# Editing a minibinder against bacterial thioredoxin

The starting design is a helical minibinder of 94 residues that lays its third helix and the following loop against a bacterial thioredoxin.

Target sequence: MTQQLTKEEFLEKVFNFEEKKDWEYQGDKPALIDFYADWCGPCKMVAPVLEEISEEYGDKMHVYKVNTDEQQELSMAFGIQSIPSLLFIPMGEKPQMAQGALPKETLLQAMKEVLKVE

Starting design: DRVRRIVERIRRLSEERADRFYDRAEERVERFFERRGERGEEEDEEEELVRAFMRVFQALELQGGFGGYERLAALIRRSRFREELEEVFEEALQ

The two are predicted to dock like this:
């Protein structure tokens, strides 16, 4: 099941941008973060796909979500301009952002290429 | 336009100059909002939003594929303090 993040949980589990100047991912596995809002139709289309991925790949990666209406500082920190936006966080490299409700096949390819998860 | 020129100047900075720019910009943003507080103006959550963006942008700006420069331009254009932020960033570039 995908996990909601507040700002405090993000600082603890992902990247403490209040204390660190350079990107330093704090998690033990690659991550995928879904920036969404409850009113967003395309977000609702991608959410069940991300739940499937979370269930199928939970031992190899984290799947998180951030409600942009509730977490405005996080949304601003990553310059979210449209939703859904998906943040792919590999181990040892800087993250990448994709915009839009991507089909599962496209998400799996990005997970393989960016996160090294298959 | 002015925002575009500011962002293009930031993009062309060397790594050393970029680090100096980010330190100066964060300091100037903080001073701008601090002075508003000294004048009795309302607590301004926009300062926290701008600072959060700048911290993440600094941490990631060397990744060309992240789109950070376009996001910085959007942040400035959307801000109700657009003109003040333009000045802050221009001064930090000097």
């Amino acid at each position: 099941m995908t996990q909601q993040l507040t700002k405090e949980e993000f600082l603890e589990k992902v990247f403490n941008f209040e204390e660190k100047k350079d990107w330093e991912y704090q998690g033990d596995k690659p991550a995928l973060i879904d920036f969404y809002a409850d009113w967003c139709g395309p977000c609702k289309m991608v959410a069940p796909v991300l739940e499937e991925i979370s269930e199928e790949y939970g031992d190899k990666m984290h799947v998180y979500k951030v409600n942009t209406d509730e977490q405005q500082e996080l949304s601003m920190a990553f310059g979210i301009q449209s939703i859904p936006s998906l943040l792919f966080i590999p181990m040892g490299e800087k993250p990448q952002m994709a915009q839009g409700a991507l089909p599962k096949e496209t998400l799996l390819q990005a997970m393989k290429e960016v996160l090294k998860v298959e | 336009d002015r925002v575009r020129r500011i962002v293009e100047r930031i993009r062309r900075l060397s790594e050393e100059r970029a680090d100096r720019f980010y330190d100066r910009a964060e300091e100037r943003v903080e001073r701008f909002f601090e002075r508003r507080g000294e004048r009795g103006e309302e607590e301004d959550e926009e300062e926290e939003l701008v600072r959060a963006f700048m911290r993440v942008f600094q941490a990631l700006e060397l990744q060309g594929g992240f789109g950070g420069y376009e996001r910085l331009a959007a942040l400035i254009r959307r801000s109700r303090f657009r003109e003040e932020l333009e000045e802050v960033f221009e001064e930090a570039l000097q």

Helix 3 runs from target E73 and A77 past F17 toward W23, and the loop reaches target K94 through M97. Helices 2 and 4 add flanking contacts. All structures and binding effects here are computed predictions; none is measured.

Each candidate edits the parent sequence, the best binder so far.

## F to Y at position 53, F to L at position 66, R to E at position 71

Binder F53 rests on target M76, A77 and G79, F66 sits among nonpolar residues around target F78, and R71 hydrogen-bonds to target G79. Does predicted binding survive these edits intact?

Result: No, it weakens sharply. No reliable pose emerges, and no single edit can be blamed.

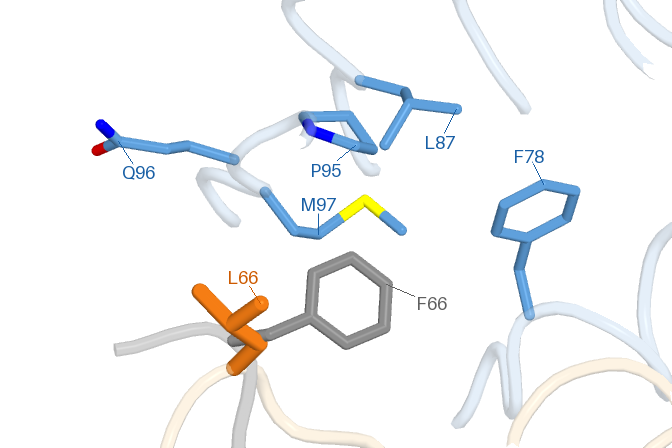
F to L at position 66, overlaid on the parent pose near target F78 and M97, with the old side chain gray, the new orange and target residues blue. In every panel, a dashed line is a polar contact in that particular model; only those that persist from model to model count as bonds in the text.

## A to Y at position 59, Q to W at position 63, F to I at position 66

Binder A59 touches target F15 and D22, Q63 touches K94, and F66 touches F78. Do these edits make a weaker binder?

Result: Yes, a much weaker one is predicted, with no dependable pose. Crowding by the new rings is one possibility.

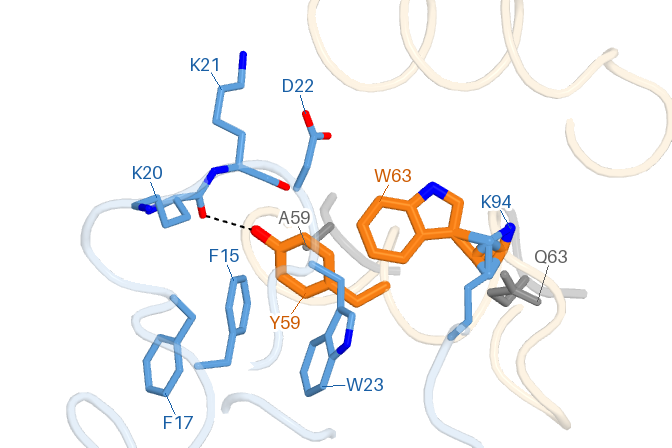
A to Y at position 59 and Q to W at position 63, near target F15, W23 and K94.

## A to L at position 52, F to T at position 53

These helix 3 neighbours both lie against target A77. Are the edits expected to increase affinity?

Result: No, a large decrease is expected. The binder's placement is uncertain, and the two effects cannot be separated.

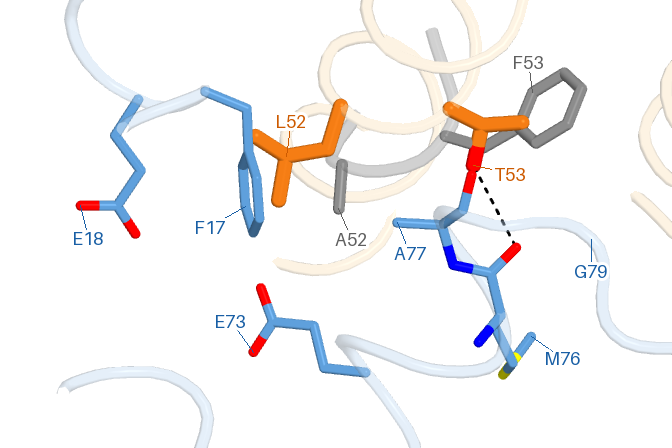
A to L at position 52 and F to T at position 53, near target E73, M76 and A77.

## A to F at position 52

The methyl group of binder A52 meets target E73 and A77. Does this edit alone affect binding?

Result: It seems to: predicted binding weakens greatly. No clear pose forms, plausibly because a ring cannot fit where the helices approach closely.

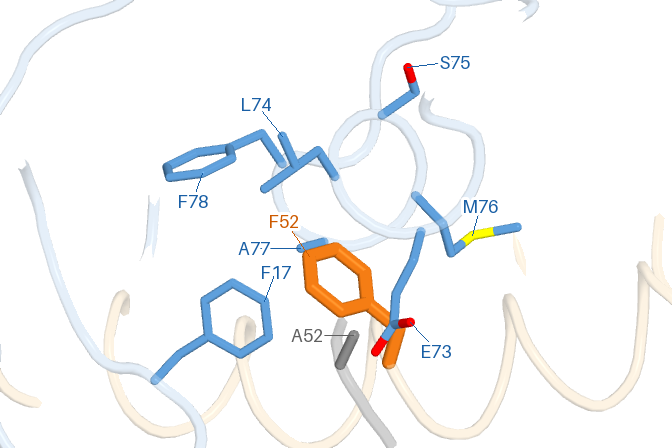
A to F at position 52, overlaid on the parent pose near target E73 and A77.

## L to Q at position 49, L to G at position 75

Binder L49 covers target E73 and M76, while L75, in helix 4, grazes M76. Does modelled binding come through intact?

Result: No, it weakens, leaving the pose unresolved. Lost nonpolar contact or a helix loosened by glycine could contribute.

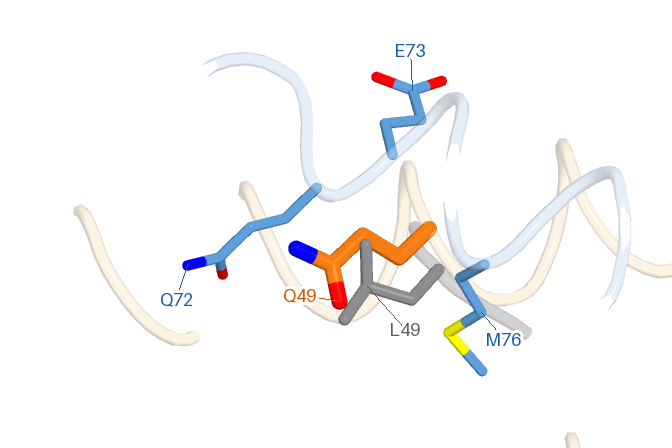
L to Q at position 49, near target Q72, E73 and M76.

## F to I at position 53, L to K at position 62

Binder F53 spans target M76, A77 and G79, and loop residue L62 brushes target K94. Is this candidate a weaker binder?

Result: Yes, it is predicted to be far weaker. Without a trustworthy pose, the missing ring is only a suspect.

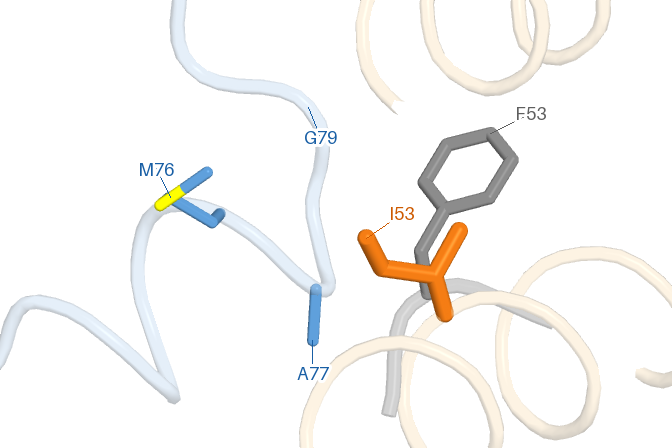
F to I at position 53, near target M76, A77 and G79.

## F to L at position 66

Binder F66 nestles among target F78, L87, P95, Q96 and M97. Should leucine raise affinity?

Result: No, a decrease is expected. The new contacts are uncertain, but leucine probably fills this nonpolar patch less fully.

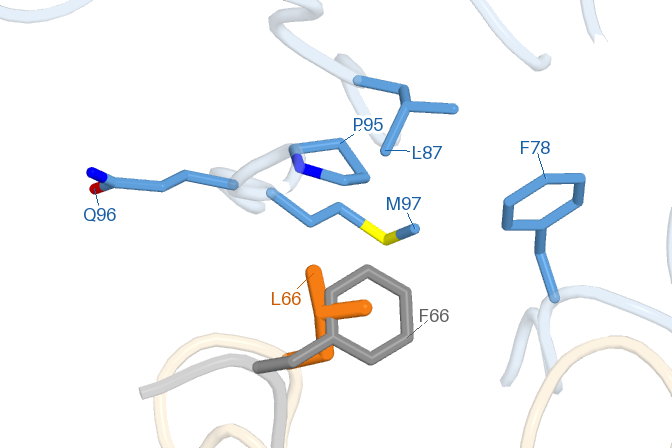
F to L at position 66, near target F78, L87 and M97.

## L to R at position 62

Binder L62 makes only glancing contact with target K94. Does arginine affect binding?

Result: It seems to: predicted binding improves, and the edit joins the parent sequence. R62 forms a salt bridge with target D22, apparently putting an underused loop position to work.

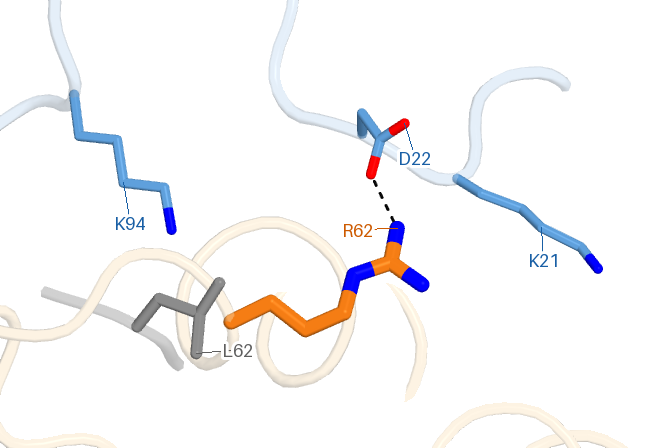
L to R at position 62, near target K21, D22 and K94.

## L to M at position 60

Binder L60, ending helix 3, presses against target W23, K94 and P95. Does computed binding survive intact?

Result: No, it falls steeply. M60 keeps W23 and P95 but loses K94, binder F66 leaves target F78 and P95, and binder R55 loses a hydrogen bond to target E18. Leucine's branched shape may help seat the surrounding interface.

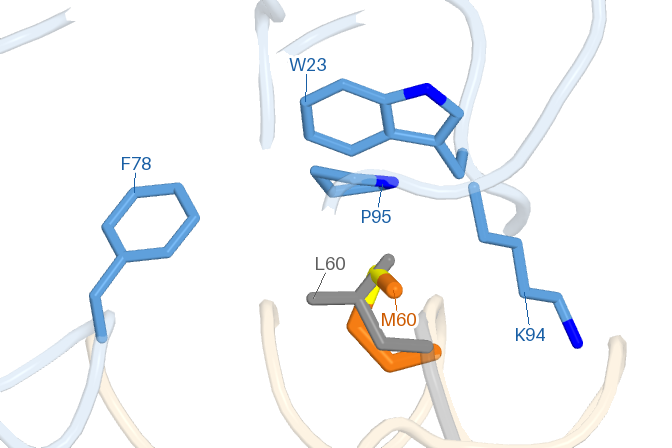
L to M at position 60, near target W23, K94 and P95.

## F to M at position 53, E to N at position 61

Binder F53 lies over target M76, A77 and G79, while E61 has no steady partner. Do these edits weaken the binder?

Result: Yes, predicted binding is much weaker, with no settled pose. This again suggests a need for F53, though it is never edited alone.

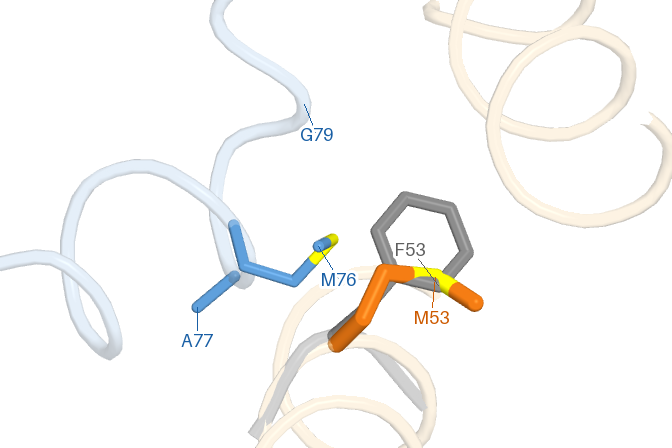
F to M at position 53, near target M76, A77 and G79.

## L to W at position 49

In the parent sequence, L49 touches target Q72, E73 and M76. Is tryptophan expected to increase affinity?

Result: Yes, an increase is expected, and the edit is kept. W49 meets the same residues, perhaps covering them more broadly, although binder R71 loses a hydrogen bond to target F78.

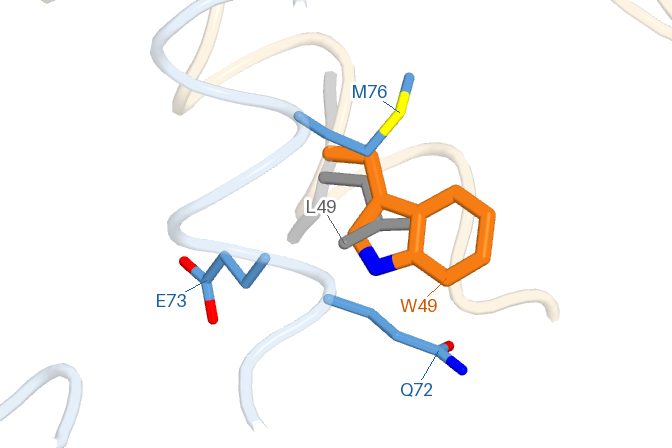
L to W at position 49, near target Q72, E73 and M76.

## A to D at position 59, L to F at position 60

Binder A59 sits against target F15 and D22, and L60 against W23, K94 and P95. Does this pair affect binding?

Result: Apparently so: modelled binding drops greatly, and no reliable pose remains. Repulsion from target D22 and crowding by the ring are both plausible.

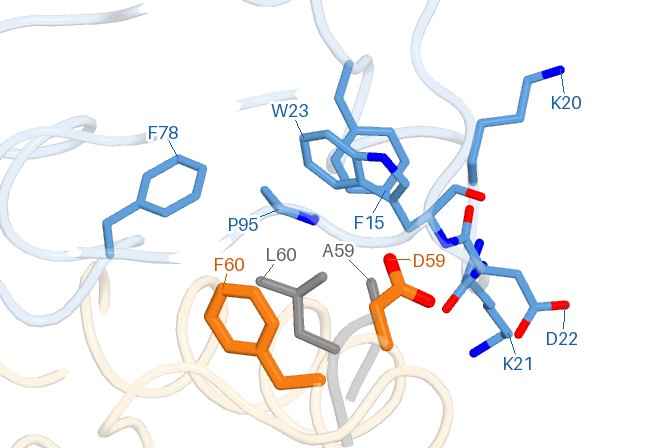
A to D at position 59 and L to F at position 60, overlaid on the parent pose near target F15, D22 and W23.

## A to S at position 59

Serine adds a hydroxyl where binder A59 meets target F15 and D22. Does predicted binding hold up?

Result: No, it weakens sharply. S59 keeps both partners, so the contacts do not explain the loss. Burying a polar group may be costly.

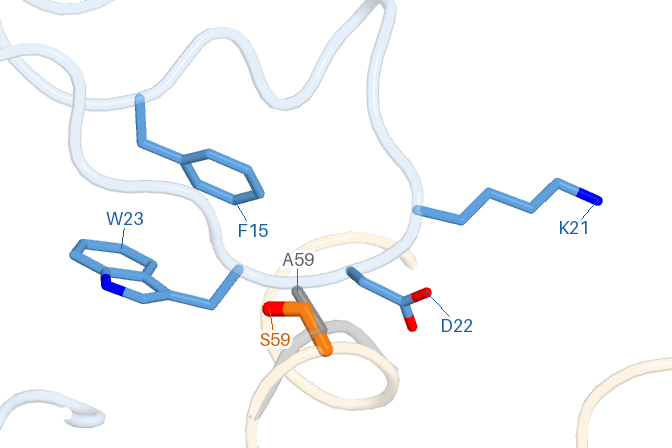
A to S at position 59, near target F15 and D22.

## E to R at position 48, Q to F at position 58

On helix 3, binder E48 lies near the like-charged target E73, and Q58 skims target K21. Do these edits make a weaker binder?

Result: Not weaker; it is predicted to be stronger, and both carry forward. R48 and F58 touch those partners only lightly, and target K21 trades its salt bridge with binder D23 for bridges with E26 and E30. Relieved repulsion may help, but neither edit is isolated.

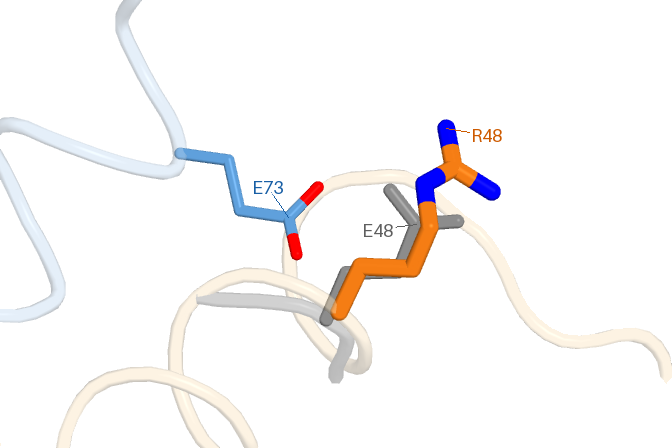
E to R at position 48, near target E73.

## W to E at position 49, V to I at position 56, G to P at position 64

Binder W49 covers target Q72, E73 and M76, V56 meets F17, A77 and F78, and G64's backbone hydrogen-bonds to K94. Is affinity expected to rise?

Result: Yes, a large rise is expected, and all three edits are kept. E49 retains target E73 and M76, and I56 adds F15. P64 has no steady contact, but binder E61 and Q63 now hydrogen-bond to target K94. Fuller packing and a stiffer loop are possible reasons, with the credit unresolved.

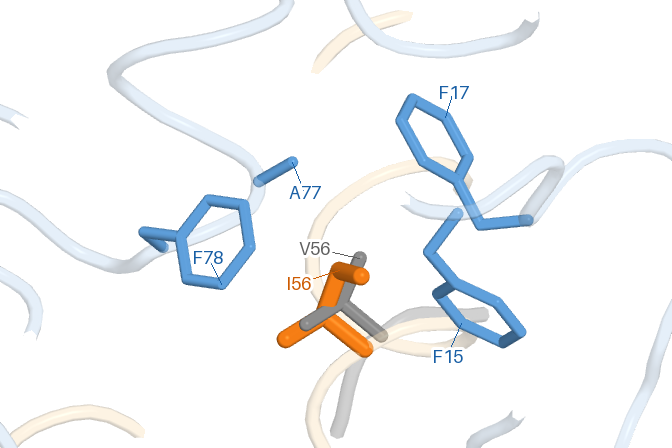
V to I at position 56, near target F15, F17, A77 and F78.

## E to D at position 26, R to K at position 55, E to R at position 61

Binder E26, in helix 2, grazes target K21, R55 leans on F17, and E61's backbone bonds to K94. Do these edits affect binding?

Result: They seem to: predicted binding weakens greatly. D26, K55 and R61 gain salt bridges to target K21, E18 and D22 respectively, while binder Q63 loses its bond to K94. Exposed charge pairs may not repay a disturbed loop.

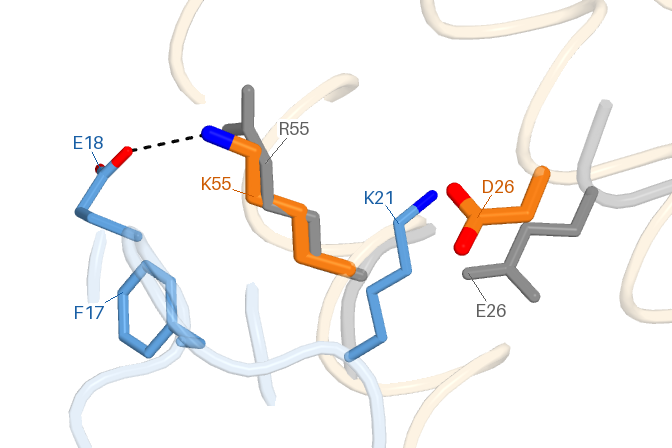
R to K at position 55 and E to D at position 26, near target F17, E18 and K21.

## E to W at position 61

Binder E61 holds target K94 through a backbone hydrogen bond. Does modelled binding survive tryptophan intact?

Result: No, it weakens severely. W61 finds no lasting contact, and binder G65 loses its backbone bond to target M97, suggesting that the loop shifts.

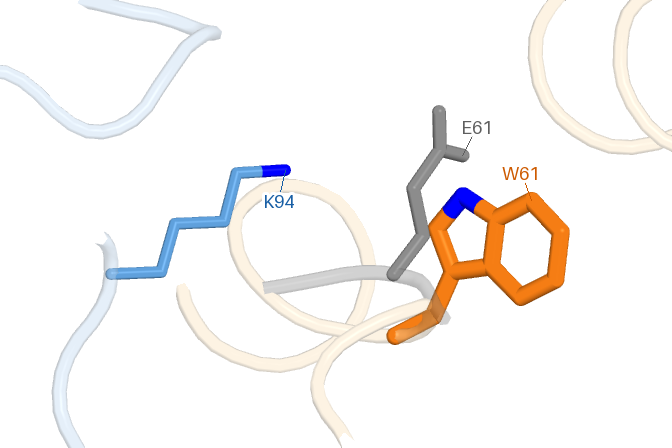
E to W at position 61, near target K94.

## G to D at position 65

Binder G65 hydrogen-bonds to target M97, backbone to backbone. Does aspartate make a weaker binder?

Result: Yes, a far weaker one is predicted. D65 has no steady partner, and binder E61 and Q63 lose their bonds to target K94. The loop may need glycine's small size or backbone freedom.

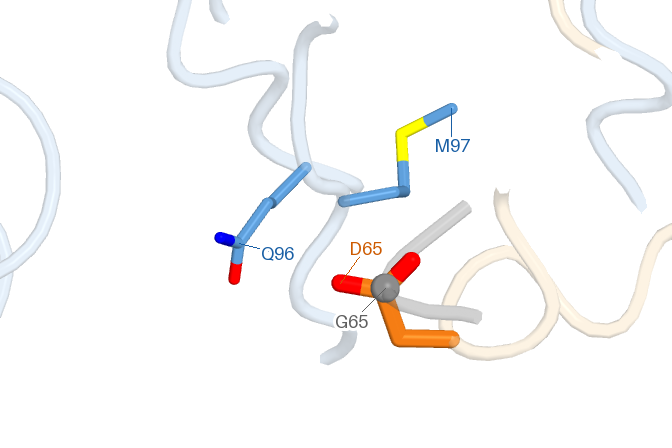
G to D at position 65, near target Q96 and M97.

## G to E at position 65

A longer acid replaces the binder glycine that pairs with target M97. Is affinity expected to increase?

Result: No, a large decrease is expected. E65 only brushes target Q96 and M97, and binder Q63 loses its bond to K94, again suggesting little room for a side chain.

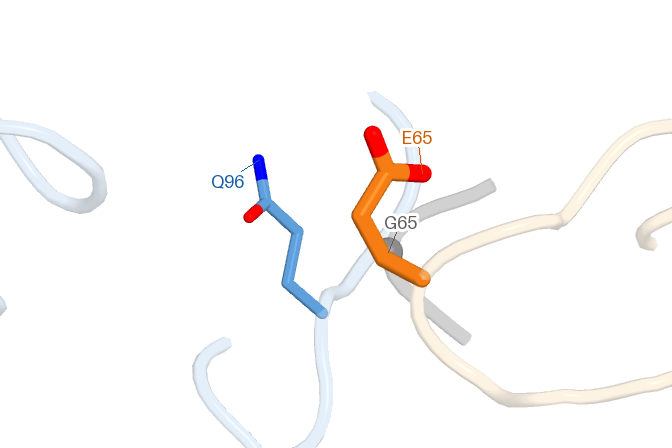
G to E at position 65, near target Q96.

## What does this target want from a binder?

The best design overall is predicted to bind far better than the start, with a confidently modelled interface. It carries R48, E49, I56, F58, R62 and P64.

Its sequence: DRVRRIVERIRRLSEERADRFYDRAEERVERFFERRGERGEEEDEEEREVRAFMRIFFALERQPGFGGYERLAALIRRSRFREELEEVFEEALQ

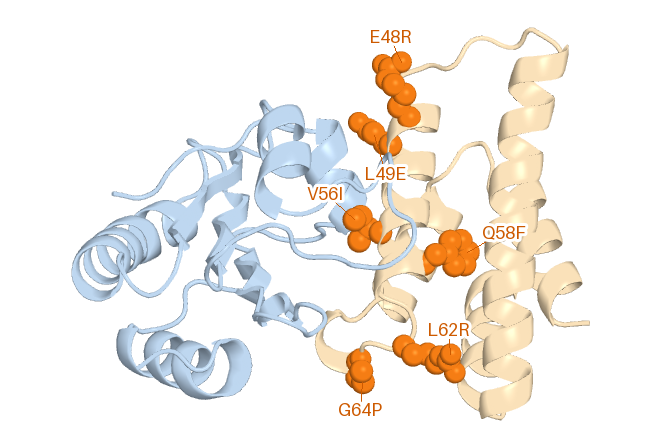
The whole final complex, with the target pale blue, the binder pale orange and side chains that differ from the start as orange spheres.

The predictions favor a closely fitted nonpolar face on helix 3. That means alanines at positions 52 and 59, against target A77 and F15, and leucine at 60, against target W23 and P95. Combined edits also support phenylalanine at 53 and isoleucine at 56, the latter among target F15, F17 and F78.

In the loop, they favor phenylalanine at 66, against target F78 and M97, along with glutamate at 61 and glycine at 65, whose backbones bond to target K94 and M97. At the edges, arginine suits position 62 near target D22, and perhaps 48 near target E73, while 49 appears more tolerant.

They argue against bulk at 52, polarity at 59, methionine at 60, tryptophan at 61 and acids at 65. Extra salt bridges are no guarantee of better predicted binding when the loop's hydrogen bonds give way.